Q: The target is pyrroline-5-carboxylate reductase from Enterobacterales.

Target sequence: MQHRKIAFIGAGNMAHAIIAGLVNHGYPASMITVCSPTPVRRDKLAEQYGIISSHDNLAAVKAAEVIILAVKPQMMKEVCEPLQNATNFDQKLVMTIAAGIPAERYNDYFAHQLNLVRIMPNTPSLVGKGVSGLFAQGRFLNQTNSLLKS

Starting minibinder: MEEFEEFEEEELSEEEFEELLAEAIIEYLMTEDEGHEEFAKIIEELEELEKTHPGNPKIQYLLELFTQLYRFRIKQQNQ

A: Every structure and outcome here is computed, with designs judged by predicted interface scores rather than measured affinities.

Q: What does Glu11Asn/Phe17Tyr/Ile42Phe do to the binder?

A: It scores about level with the start, which remains the parent, meaning the best design so far. The swaps sit in a loop, helix 1 and helix 2, respectively. Neither design docks reliably, so there are no contacts to compare.

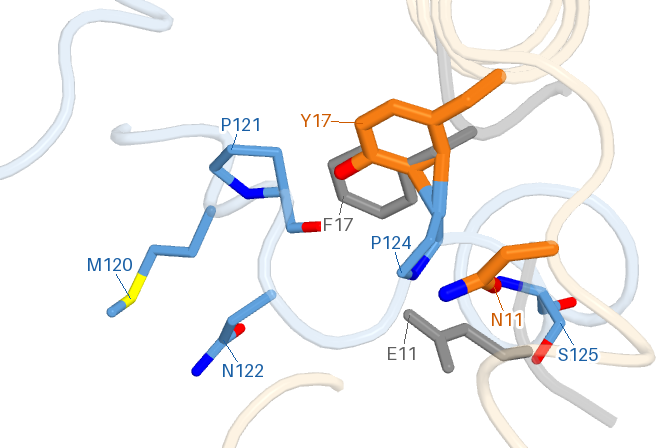
Phe17Tyr and Glu11Asn near target Met120, Pro121 and Pro124, with the old binder laid onto the new pose, old side chains gray, new ones orange and target residues blue. Throughout, dashed lines are the polar contacts of just the one model drawn; the description keeps to bonds found in a majority of the models.

Q: How about Leu12Ile/Gln68Asp?

A: The score is essentially unchanged, and the parent stays. Moving a side-chain branch in the loop and adding an acid to helix 3 leaves the binder's placement uncertain.

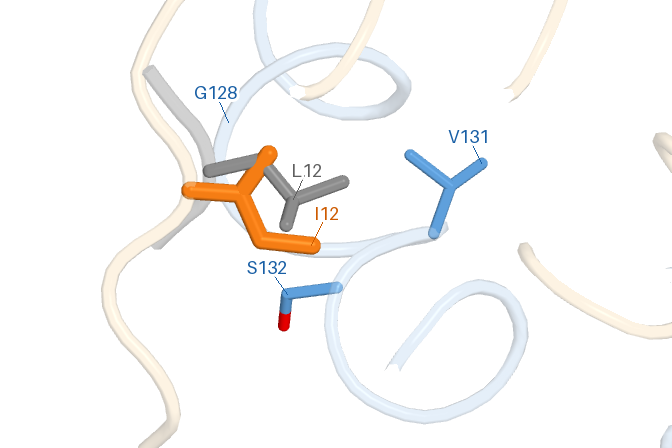
Leu12Ile near target Gly128, Val131 and Ser132.

Q: And Phe17Val/Glu32Asp?

A: It roughly ties with the parent in silico and is set aside. Helix 1 loses an aromatic ring and a loop acid shortens, still without a dependable binding mode.

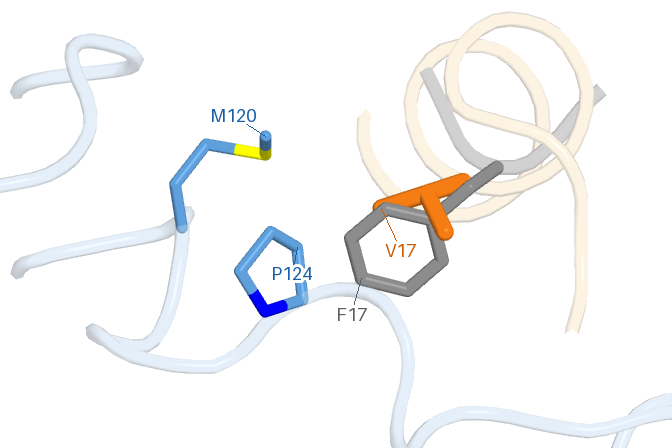
Phe17Val near target Met120 and Pro124, with the old binder laid onto the new pose.

Q: What happens with Glu11Leu alone?

A: It scores about the same, so it is not kept. The loop leucine does settle against target Val131 and Ser132, whereas the glutamate has no reliable placement, but that contact brings no clear gain.

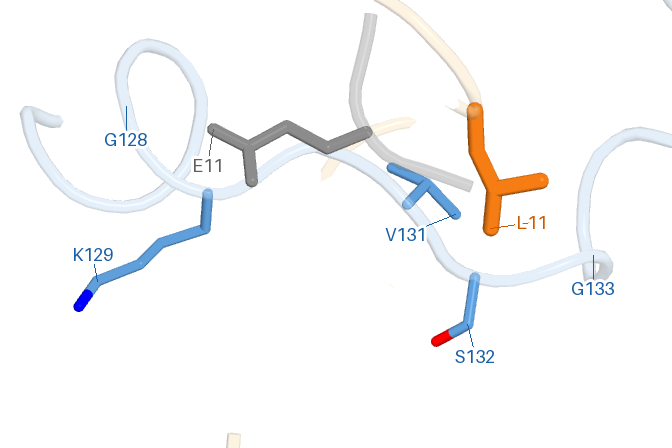
Glu11Leu beside target Val131, Ser132 and Gly133.

Q: What comes of Glu10Asp/Phe66Tyr?

A: It is on a par with the parent by the score and is dropped. With a shorter loop acid and a hydroxyl added to a helix 3 ring, the docking remains unresolved.

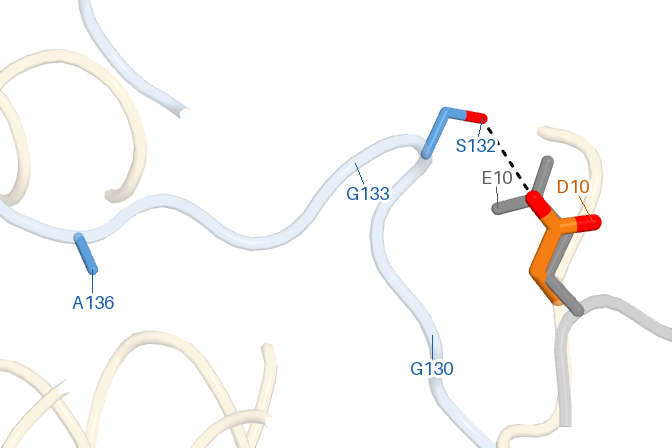
Glu10Asp near target Gly130, Ser132 and Ala136.

Q: How does Glu14Gln/Lys58Gln fare?

A: It outperforms the parent in silico and replaces it. The binder now has a defined position. In helix 3, Gln58 hydrogen-bonds to the backbone of target Leu126 and rests against Leu126 and Val127. In helix 1, Gln14 only grazes target Met120 and Pro124. Neutral amides may suit these nonpolar patches better than charges, though neither swap is isolated.

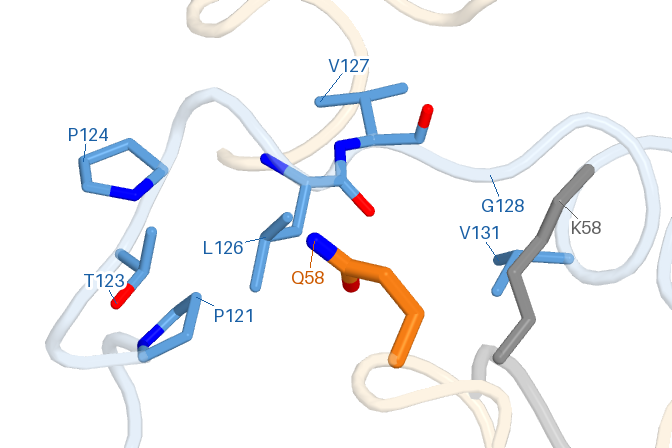
Lys58Gln beside target Pro124, Leu126 and Val127.

Q: What about Met30Glu/Glu45Ala/Leu49Pro?

A: It scores below the parent and is discarded. In the parent, Met30 of helix 1 nestles against target Leu22, His25 and Tyr27. On helix 2, Glu45 forms a salt bridge with target Arg139, and Leu49 meets target Leu134. The variant has no trustworthy placement. A charge in a largely nonpolar site, a missing salt bridge or a helix-breaking proline could each be responsible.

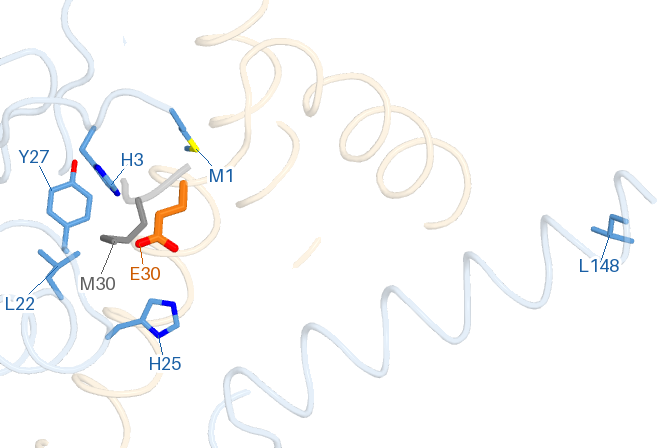
Met30Glu near target Leu22, His25 and Tyr27.

Q: Where does Glu18Lys/Gln58Arg land?

A: It is predicted to bind more weakly, so the parent stands. The parent's Glu18, on helix 1, lies against target Met120, and its Gln58 bonds to the target backbone, but the variant's docking is uncertain. Both lysine and arginine at binder position 58 accompany poorer scores, hinting that a long cation fits badly there, although the charge reversal at 18 may also matter.

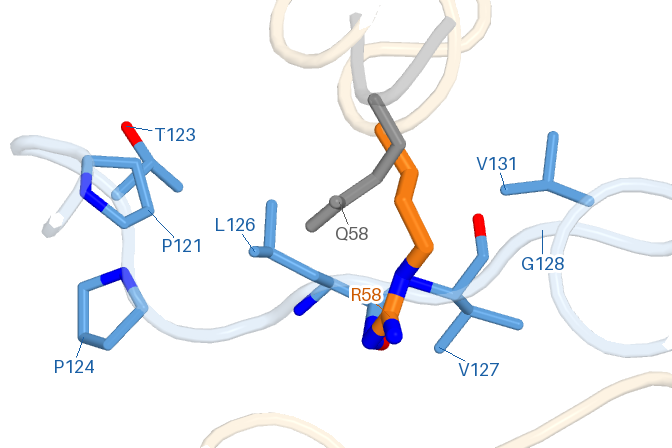
Gln58Arg near target Pro124, Leu126 and Val127.

Q: And Met30Gln/Leu69Arg/Lys75Arg?

A: This trial is inferior by the score and is not kept. Besides the nonpolar contacts of Met30, the parent has two helix 3 contacts at stake: Leu69 against target Val117, and Lys75 hydrogen-bonded to target Asn115. The variant cannot be placed reliably, plausibly because two hydrophobic interface residues turn polar or charged.

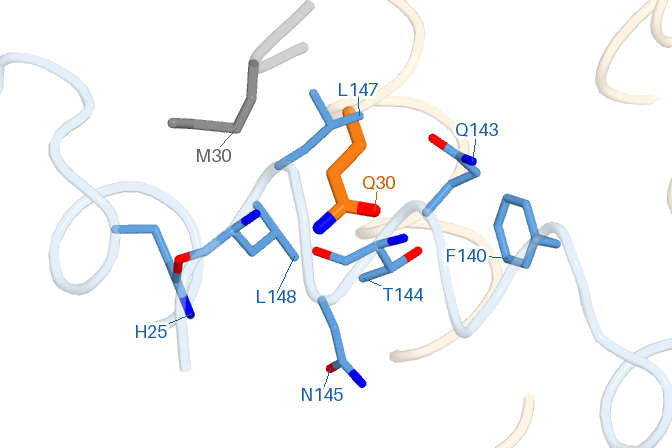
Met30Gln near target His25, Thr144 and Leu148, with the variant laid onto the earlier design's pose.

Q: What does Tyr61His do by itself?

A: It is predicted to bind more tightly and becomes the parent. The helix 3 tyrosine hydrogen-bonds to the backbone of target Arg118, Ile119 and Met120 and lies against Ile119, Met120 and Pro121. Histidine keeps the Met120 bond and the packing with Ile119 and Met120. Elsewhere, binder Glu18 moves from target Met120 to Pro121, and binder Ile42 replaces Glu45 in packing against target Arg139. The smaller ring may fit more comfortably, but the contacts alone do not explain the gain.

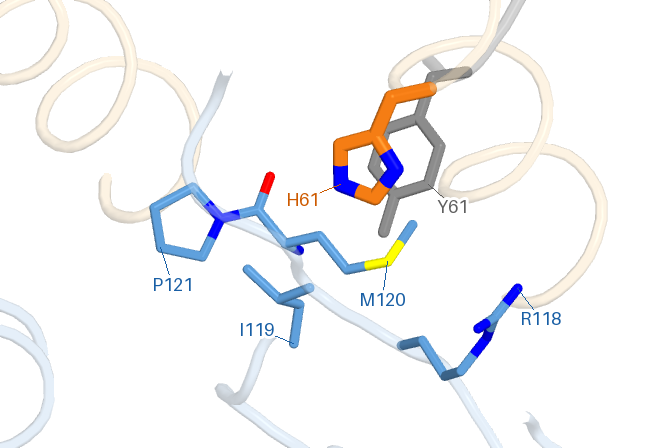
Tyr61His beside target Arg118, Ile119, Met120 and Pro121.

Q: How does Glu32Gly/Leu65Val compare?

A: It scores above the parent, and both swaps carry forward. Loop residue Glu32 only brushes target Arg4, and glycine makes no lasting contact. On helix 3, Leu65 touches target Val117, while valine reaches Ile119 too. The binder shifts: its His61 now bonds to the backbone of target Ile119 instead of Met120, and its Phe66 leaves target Phe140. The shorter valine may allow closer seating, though removing the loop acid could contribute.

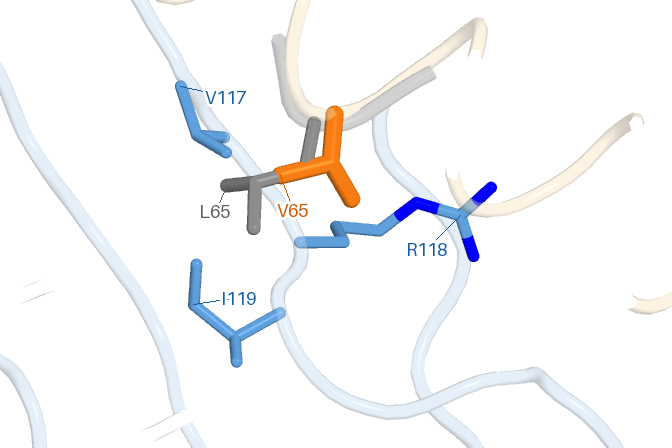
Leu65Val beside target Val117, Arg118 and Ile119.

Q: What about Ile26Val?

A: The score hardly moves, so isoleucine stays. Both side chains reach from helix 1 to target Ile18 and Gly21. Valine also meets target Leu22, and binder Ala22 picks up target Met14. The site appears to accept either branched hydrophobic residue.

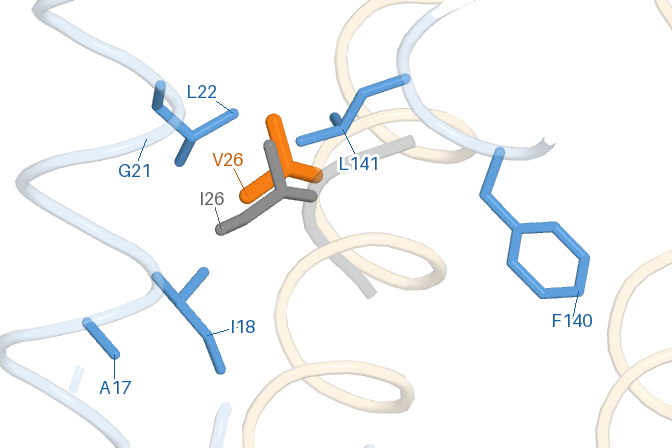
Ile26Val beside target Ile18, Gly21 and Leu22.

Q: What is the result of Leu20Pro/Glu38Thr?

A: It underperforms in silico, and the parent is retained. Leu20 leans on target Phe135, and proline touches both Phe135 and Ser132. On helix 2, position 38 trades a glancing contact with target Arg139 for one with Leu141. The binder moves, its Phe7 finding target Ser36, Pro37 and Val71 as its Glu18 leaves target Met120. Proline lacks the backbone hydrogen a helix needs, so distortion of helix 1 may outweigh the new contacts.

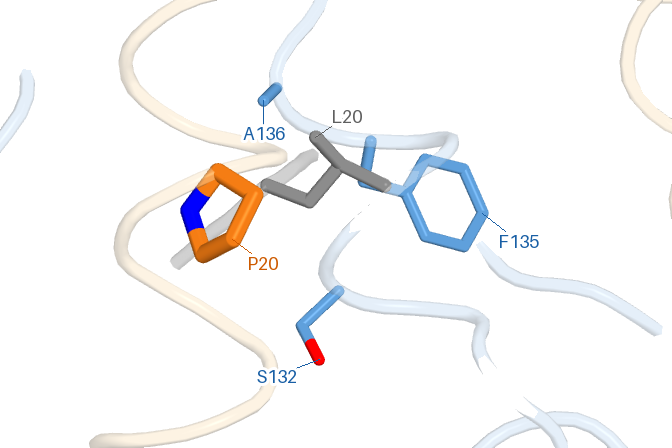
Leu20Pro beside target Ser132, Phe135 and Ala136.

Q: How does Glu11Asn/Glu27Leu/Gly32Trp turn out?

A: It is superior by the score and takes over as parent. Where glycine offers no stable contact, Trp32 lies against target Arg4, Val66 and Leu93. Leu27, on helix 1, meets target Arg139 and Phe140 as the glutamate does, and position 11 stays against target Leu126. Binder Glu64 loses a salt bridge with target Arg118, but binder Arg73 also escapes the like charge of target Arg4. Added nonpolar burial is a likely explanation, though no single swap can take the credit.

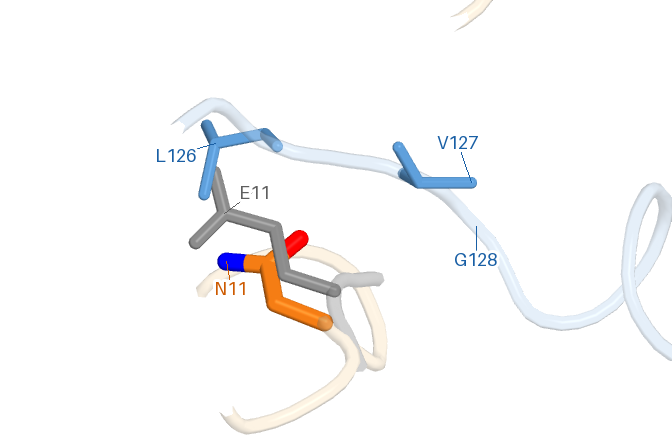
Glu11Asn beside target Leu126, Val127 and Gly128.

Q: And Leu20Glu/Ile26Glu/Gln76Glu?

A: It scores far below the parent and is rejected. Leu20 sits against target Ser132 and Phe135, whereas glutamate merely skims Val131 and Ser132. Ile26 contacts target Ile18, Gly21, Leu22 and Phe140; glutamate loses Ile18 and Phe140 while hydrogen-bonding to His25. On helix 3, Gln76 grazes target Gln91, while Glu76 pairs with target Arg4 but approaches the like-charged Glu65. The binder shifts, and its Asp33 and Glu45 lose their salt bridges to target Arg4 and Arg139. Putting acids on a hydrophobic face probably costs more than the new polar bonds repay.

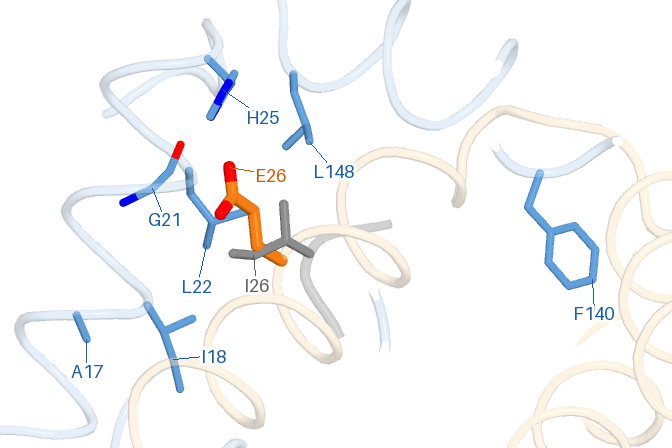
Ile26Glu near target Ile18, Gly21, Leu22, His25 and Phe140.

Q: What does Glu8Leu/Asn11Gly/Ala24Ile give?

A: Predicted binding is about the same, and the parent stays. Loop position 8 and helix 1 position 24 make no persistent target contact before or after, which may be why extra hydrophobic bulk adds little. Gly11 gives up target Leu126 for faint contact with Gly128 and Gly130. Binder Gln68 gains a bond to the backbone of target Arg118, perhaps offsetting the loss of binder Glu45's salt bridge.

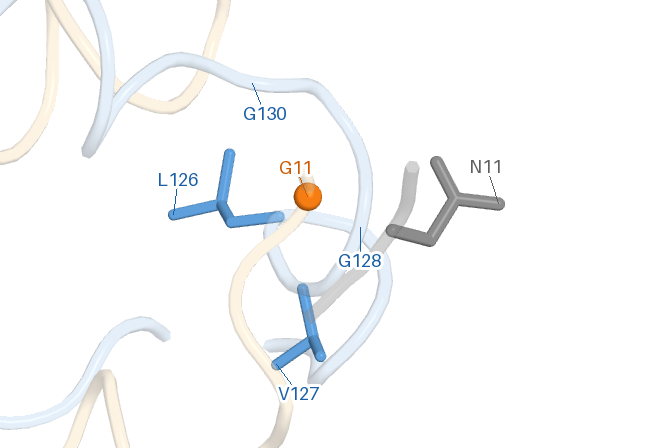
Asn11Gly near target Leu126, Gly128 and Gly130.

Q: How about Ile25Val/Glu34Ala?

A: It outperforms the parent in silico, and both swaps are kept. On helix 1, Val25 touches target Ile18, Met95 and Ile119, just as isoleucine does. Loop position 34 has no consistent target contact either way. Binder Ile42 gains target Gln143, while binder Leu29 loses target Ile6. These small changes leave the improvement unexplained.

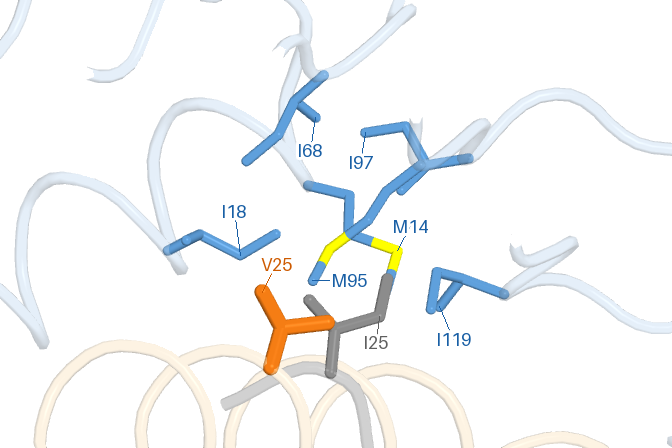
Ile25Val beside target Ile18, Met95 and Ile119.

Q: Which design is best overall?

A: That latest parent, which scores far above the start and has a confidently predicted interface. It carries Glu11Asn/Glu14Gln/Ile25Val/Glu27Leu/Glu32Trp/Glu34Ala/Lys58Gln/Tyr61His/Leu65Val.

Final minibinder: MEEFEEFEEENLSQEEFEELLAEAVILYLMTWDAGHEEFAKIIEELEELEKTHPGNPQIQHLLEVFTQLYRFRIKQQNQ

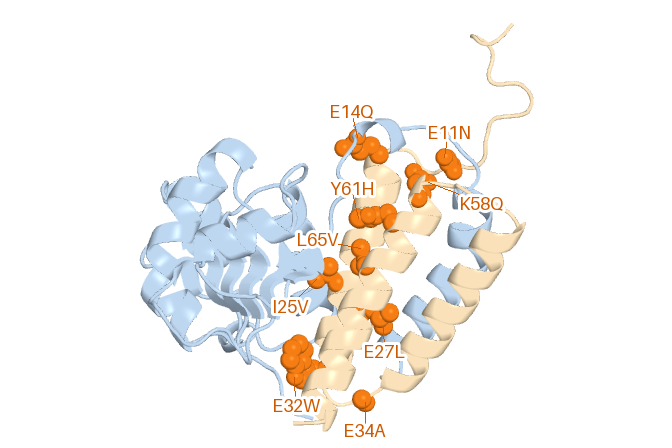
The whole final complex, with the target pale blue, the binder pale orange and side chains that differ from the start as orange spheres.

Q: So what does this target want from a binder?

A: The predictions favor a hydrophobic helix 1. Binder Val25, Ile26, Leu29 and Met30 cover the target surface around Ile18, Leu22 and Met95, while Leu20 and Leu27 meet target Phe140 and Thr144. In the following loop, Trp32 extends that cover to target Val66 and Leu93.

On helix 3, they favor neutral glutamine at 58, compact valine at 65 and histidine at 61, which bonds to the backbone of target Ile119. Only the histidine's benefit is shown by a lone swap. Polar contacts complete the modelled interface: binder Asp33 and Glu45 pair with target Arg4 and Arg139, and binder Asn11 and Lys75 hydrogen-bond to target Val131 and Asn115.

The predictions disfavor designs with acids at binder positions 20 and 26, polar or charged replacements at 30 and 69, positive charges at 18 and 58, or proline within helices 1 and 2. Each of those cautions is an inference from combined swaps.